The surface covered by this binder was a mostly helical patch on a DUF1858 domain-containing protein from Peptostreptococcus. It offered nonpolar methionine, isoleucine and leucine side chains, interspersed with lysines, aspartates and neutral polar residues.

Target sequence: MSNLKSEEVFLESRSGIRLDTPVRELFEKFSYLKEYLVMVNPKFNQLKSMASIGGLDKMTVSDLADLGNMPAESIIYMMESRISED

Starting minibinder, 93 residues: SIDKEDVIDRAILVLIMAINTQEDPDDEPYIAAMRERALELIELLKEYKEEVKDEKTKKLIDIAIEELYKSLNSATDELKKALYDAIMYLKNN

This is the structural model for those sequences.
């Protein structure tokens, strides 16, 4: 599978996911990702309640990486893997 | 000028991280990540306070900043309350 070479560090993923992609937009386009993230990493558990507070409007993929204590490329790869199963 | 929605979003991020550090206090790298975000939020709140005229908002900002400084090494219930109160007030006013 693809690796992250220096040029690819700038690139959006196969599904168009970037570090600055708003989380709200991401979860609207791929509605199953929120539950998937919660399932694989408990640091995401509060995402289920955060939608009711409305805190996802400005949160980005980079913020998700921080929240999950994961490298940004790892979280993007994980999400793309799930998307490809769809 | 400072976007109120950015302030809310950053505060919510730190609130979630604070909750997570209390649930898993052995995750030292995660606590360090929370500290980094808390320091950034302190600076954002200081800047936002300079643009705000509402005295209640200023008071909530001051409380949040104080609790953020007190909680750089470990989240506290006081921090969570201060962030929650500020977030909810900003969202409703």
């Amino acid at each position: 599978m693809s690796n992250l070479k220096s040029e690819e560090v700038f690139l959006e993923s196969r599904s168009g996911i970037r570090l600055d992609t708003p989380v709200r937009e991401l979860f609207e386009k791929f509605s199953y990702l929120k539950e998937y993230l919660v399932m694989v990493n408990p640091k995401f558990n509060q995402l289920k309640s955060m939608a009711s507070i409305g805190g996802l409007d400005k949160m980005t993929v980079s913020d998700l990486a921080d929240l999950g204590n994961m490298p940004a490329e790892s979280i993007i790869y994980m999400m793309e893997s799930r998307i490809s199963e769809d | 000028s400072i976007d109120k929605e950015d302030v809310i979003d950053r505060a919510i991020l730190v609130l979630i991280m604070a909750i997570n550090t209390q649930e898993d206090p052995d995750d030292e790298p995660y606590i360090a990540a929370m500290r980094e975000r808390a320091l950034e939020l302190i600076e954002l709140l200081k800047e936002y306070k300079e643009e705000v005229k509402d005295e209640k908002t200023k008071k909530l900002i001051d409380i949040a900043i104080e609790e953020l400084y007190k909680s750089l090494n470990s989240a506290t219930d006081e921090l969570k309350k201060a962030l929650y109160d500020a977030i909810m007030y900003l969202k409703n006013n």

All structures and outcomes here were computed by comparing modelled interfaces, and none was measured.

At the start, binder helix 1 laid I12 against target M50, I53 and G55, and I16 against target Q46, M50 and L67. Binder D3 and D27 formed salt bridges with target K58 and K43, respectively, as did binder R10 and R37 with target D63 and D66. Each variant was made from, and compared with, the best design so far, called the reference.

I16Y was predicted to improve binding greatly. The tyrosine on helix 1 kept the isoleucine's contacts with target Q46 and M50 and reached S49 in place of L67. Nearby, binder N20 gained packing against target K43 and a hydrogen bond to Q46, although binder K91 stopped packing against target I53. A broad aromatic ring probably covered this stretch of helix better than a short, branched chain. This variant became the reference.

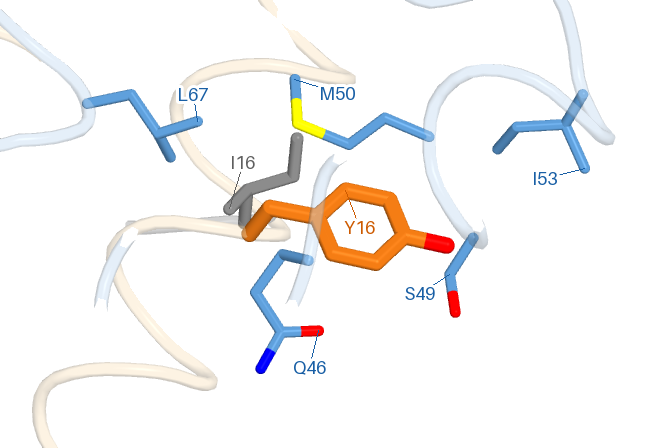
I16Y beside target Q46, S49, M50 and L67, with the old side chain gray, the new one orange and target residues blue. Dashes in these pictures mark polar contacts in a single prediction; the text counts only contacts that most of the models share.

With Y16H, predicted affinity fell sharply. Histidine still lay against target Q46 and M50 and even formed a hydrogen bond to S49, while binder D6 lost a salt bridge to target K58. The smaller, more polar ring presumably gave up packing that the hydrogen bond could not repay. Y16 stayed.

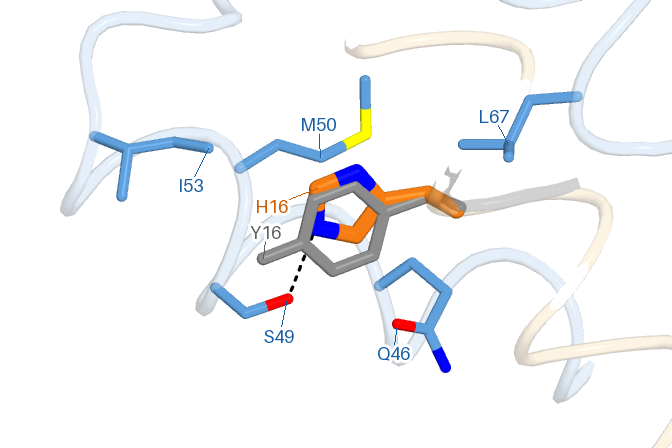
Y16H with target Q46, S49 and M50.

L13S+Y30H+A33P+K91E ranked far lower and was dropped. In the reference, binder L13 and Y30 rested on target L67, Y30 also met target K43 and N69, A33 grazed N69, and binder K91 hydrogen-bonded to the backbone of target I53. The variant could not be placed reliably, so its contacts were unknown. Proline may have disrupted helix 2 and serine may have removed useful packing, but the blame could not be apportioned.

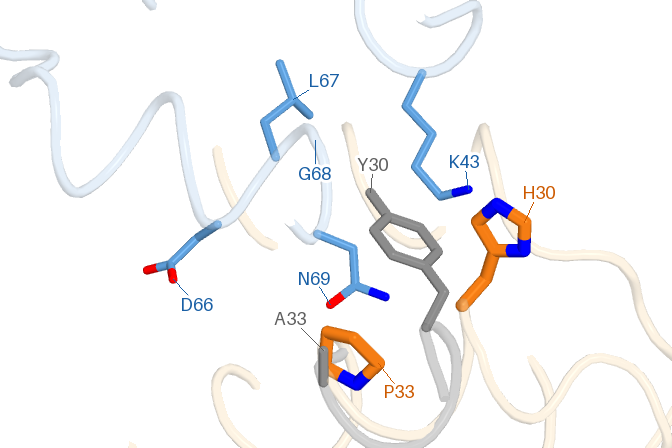
Y30H and A33P, overlaid on the reference pose, near target K43, L67 and N69.

E5Y+L13Y+I19S+D27Q was expected to be a much weaker binder. Binder E5 and I19 had only brushed target K58 and Q46, whereas L13 had packed against target L67 and D27 had paired with target K43. No dependable arrangement of the complex emerged. The changes at 13 and 27 were plausible suspects because they disturbed firmer contacts, though this variant alone could not show that. The reference stood.

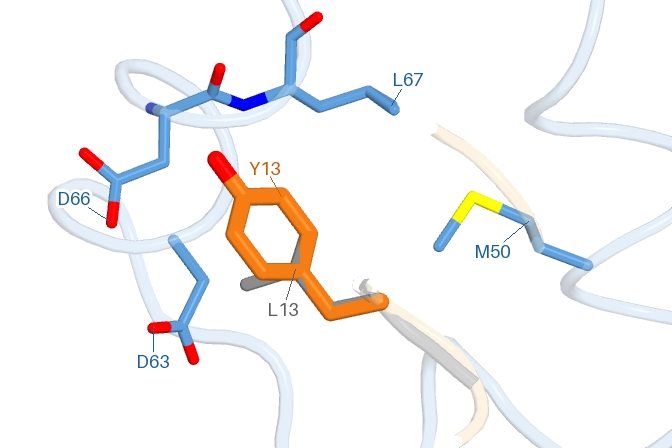
L13Y, superimposed on the reference pose, with target M50, D63, D66 and L67.

D27Y was predicted to be very harmful. The aspartate, in a binder loop, had formed a salt bridge with target K43, and the tyrosine merely skimmed target N69. With no other contacts altered, the lost charge pair was the likely cause: a larger side chain need not make a larger interface. D27 was retained.

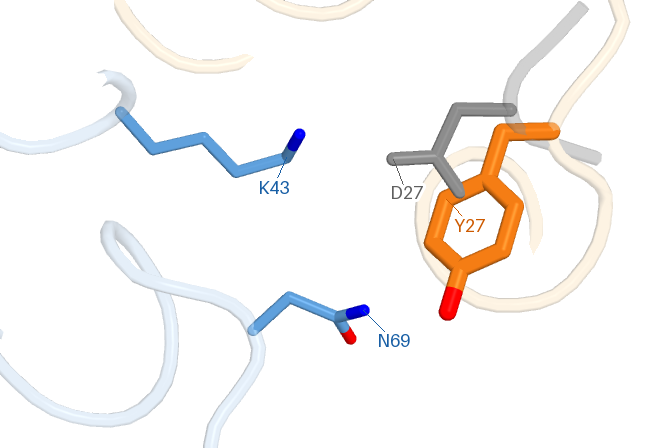
D27Y next to target K43 and N69.

A33R raised predicted affinity. Alanine on helix 2 had scarcely reached target N69, but arginine lay along D66 and N69, with a salt bridge to the former and a hydrogen bond to the latter. Binder M17 also gained contact with target D66, while binder L13 left target L67. Arginine's length and positive charge appeared well suited to this acidic, polar region, and the variant became the reference.

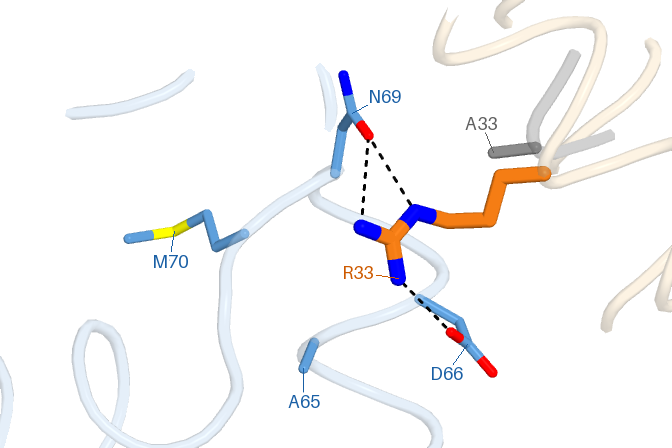
A33R with target A65, D66, N69 and M70.

N20R was predicted to impair binding severely. The asparagine on helix 1 had nestled against target K43, hydrogen-bonding to its backbone and to target Q46. With arginine, the binder's placement became uncertain. A long cation probably could not reproduce those close bonds, and it may have been repelled by the target lysine. N20 was kept.

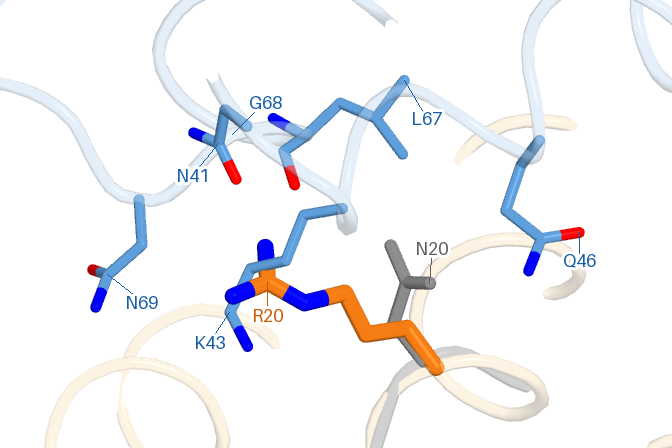
N20R, laid onto the reference pose, near target K43, Q46 and L67.

L13F was predicted to be harmless, with no clear benefit. Leucine on helix 1 now touched target D63, and phenylalanine extended that to M59 and L67. Binder M88 gained contact with target I53, but the salt bridge from binder D3 to target K58 disappeared, as did binder M17's contact with target D66. Gains and losses may have cancelled, and the reference kept L13.

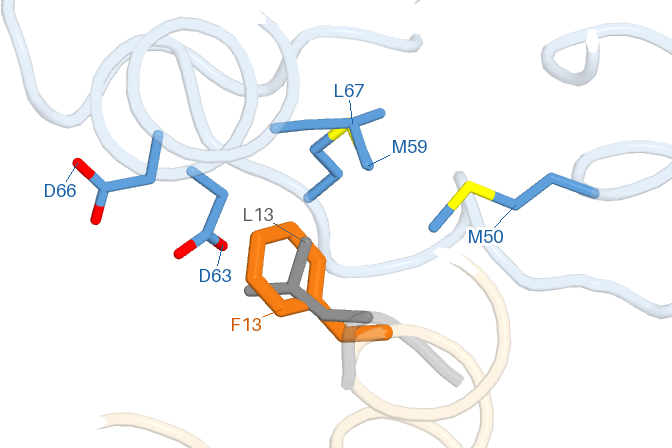
L13F among target M59, D63, D66 and L67.

L13Y ranked far lower and was not kept. Tyrosine met target M59 and D63 but, unlike phenylalanine, missed L67, and binder M17 lost both target D66 and L67. The two aromatic residues differ only by a hydroxyl, which suggested that the site had room for a ring but accommodated a polar tip poorly.

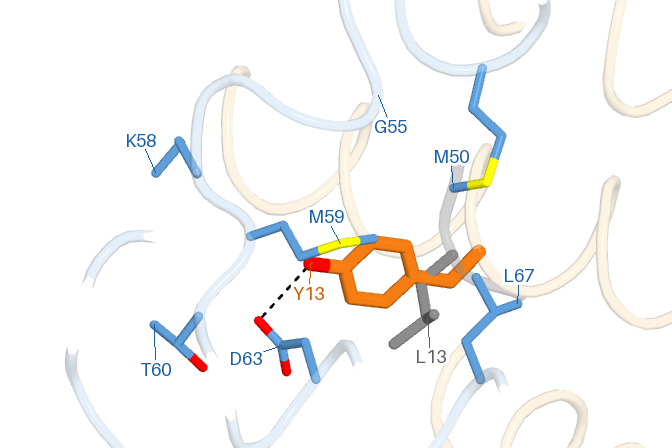
L13Y among target M50, M59, D63 and L67.

D9N+T21V+Y30T+E36R was expected to be a stronger binder. On helix 1, D9 had sat near the like charge of target D63; asparagine removed that pairing, stayed against target K58 and hydrogen-bonded to its backbone. Binder position 21 made no lasting contact before or after. On helix 2, T30 gave up the tyrosine's hold on target L67 but kept K43 and N69, adding a hydrogen bond to N69. R36 formed a salt bridge with target D66, where glutamate had found no steady partner. Binder N20 also gained a hydrogen bond to the backbone of target L67. Better charge matching was a reasonable explanation, although no change was isolated. All four entered the reference.

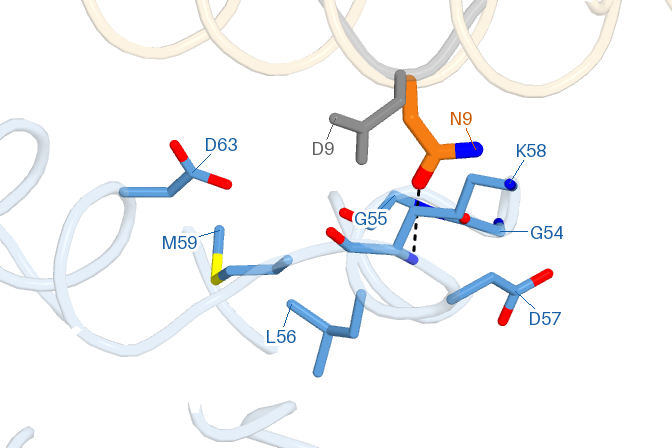
D9N with target G55, K58, M59 and D63.

For L13F+E23I+R33E+K91Y, predicted affinity dropped steeply. Binder L13 had touched target D63, E23 had grazed target Q46, R33 had engaged target D66 and N69, and K91 had held target I53. The variant had no trustworthy pose. Since L13F alone had been tolerated earlier, suspicion fell on the other changes, especially the charge reversal facing target D66. None was carried forward.

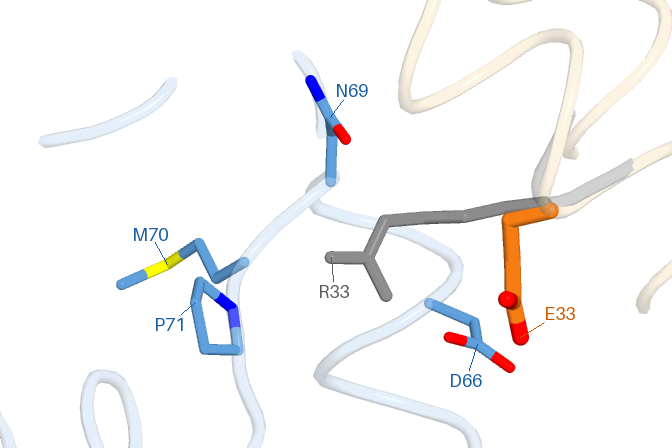
R33E, overlaid on the reference pose, beside target D66, N69, M70 and P71.

N9L+N20E+P29D+R33T was predicted to be strongly harmful. Binder L9 touched target K58 and M59 but lacked the asparagine's backbone hydrogen bond. Binder E20 gained a salt bridge to target K43 while losing the bonds to the K43 and L67 backbones. Binder T33 kept only packing against target D66, and position 29 remained marginal. Binder D6 also let go of target K58. The new contacts apparently could not offset these combined losses, and the reference was unchanged.

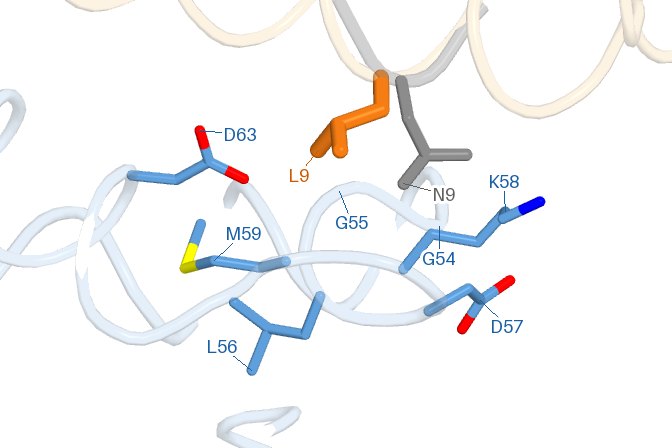
N9L with target G55, K58, M59 and D63.

Y16I, restoring the starting residue, ranked far lower. Isoleucine returned to target L67 and left S49, while binder D6 lost target K58 and binder M17 lost target L67. The predicted preference for tyrosine therefore held even after the surrounding interface had changed, and Y16 remained.

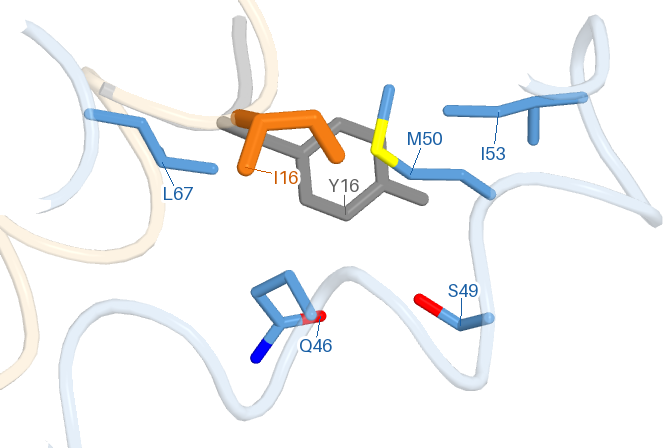
Y16I beside target Q46, S49, M50 and L67.

R37N left predicted affinity about the same. Arginine on helix 2 had formed salt bridges with target D63 and D66, whereas asparagine offered a hydrogen bond to D66. Binder R33 gained a hydrogen bond to the backbone of target M70. The charge at 37 may have been dispensable because binder R10, R33 and R36 already served those aspartates. The reference kept R37.

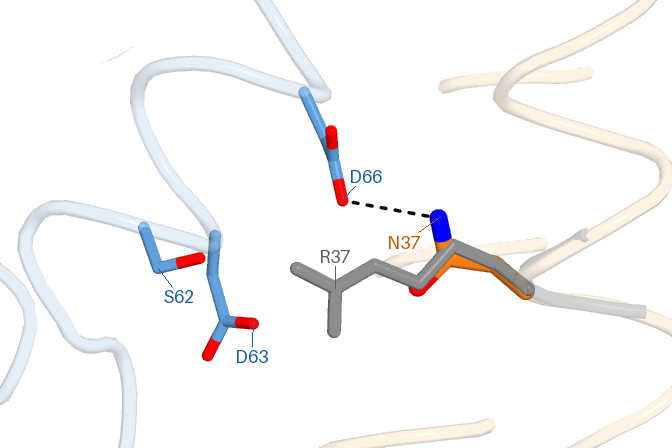
R37N facing target S62, D63 and D66.

N9Q was predicted to be neutral and was not adopted. The longer amide still rested on target K58, but its backbone hydrogen bond moved from K58 to G55, and binder D6 stopped packing against K58. Either amide seemed able to find a backbone partner here.

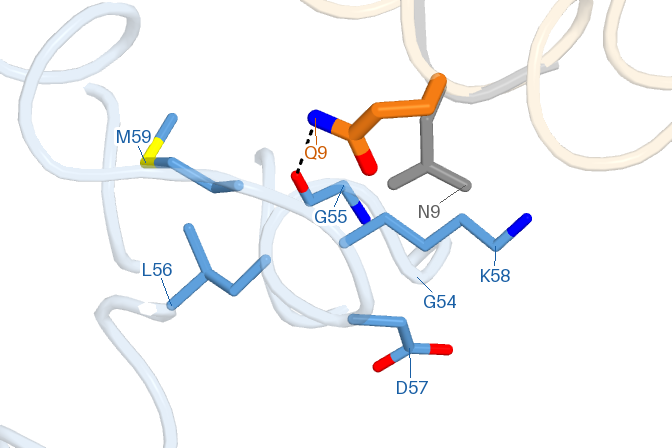
N9Q near target G55, D57, K58 and M59.

L13F+I19V+R36M+M88V was expected to be a weaker binder. Binder F13 again reached target M59, D63 and L67, and V19 preserved the contact with target Q46. Binder M36 lost the salt bridge to target D66, and V88 lost a faint touch on target I53. Binder M17 and T30 also ceased packing against target L67 and N69, respectively. The missing charge at 36 may have contributed, but it was never tested alone. The variant was set aside.

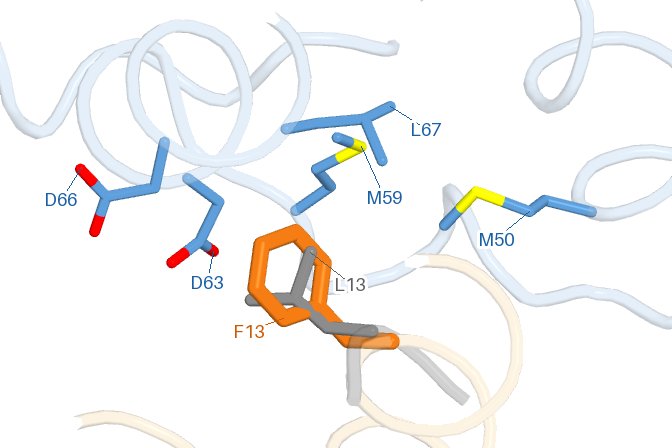
L13F with target M50, M59, D63 and L67.

The best design overall carried D9N+I16Y+T21V+Y30T+A33R+E36R. It ranked far higher than the start, and its interface was modelled with confidence.

Its sequence: SIDKEDVINRAILVLYMAINVQEDPDDEPTIARMRRRALELIELLKEYKEEVKDEKTKKLIDIAIEELYKSLNSATDELKKALYDAIMYLKNN

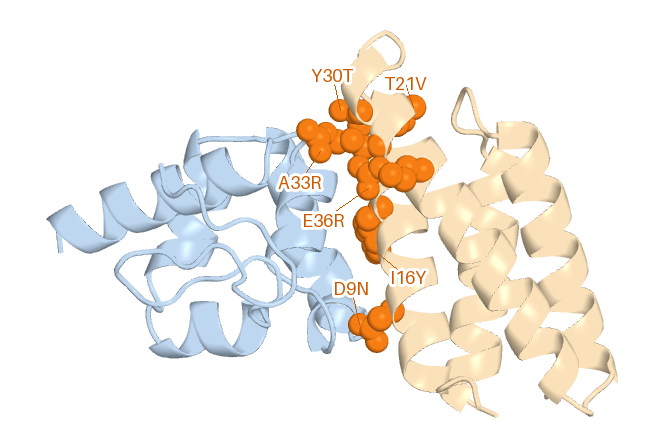
The whole final complex, with the target pale blue, the binder pale orange and side chains that differ from the start as orange spheres.

Against this target, the predictions favored a binder with tyrosine at 16 spread over target Q46, S49 and M50, alongside the unvaried I12 on the nonpolar patch. They favored a compact asparagine at binder position 20 to bond with the target backbone, and an aspartate at 27 opposite target K43. Around target D63, D66 and N69 they preferred positive charge, most clearly arginine at binder position 33. Arginine at 36, threonine at 30 and a neutral amide at 9 were beneficial as part of a group, while 37 tolerated asparagine and 13 accepted leucine or phenylalanine. The binder changes to avoid, by these predictions, were isoleucine or histidine at 16, tyrosine at 13 or 27, arginine at 20 and, less certainly, loss of the positive charge at 33 or 36.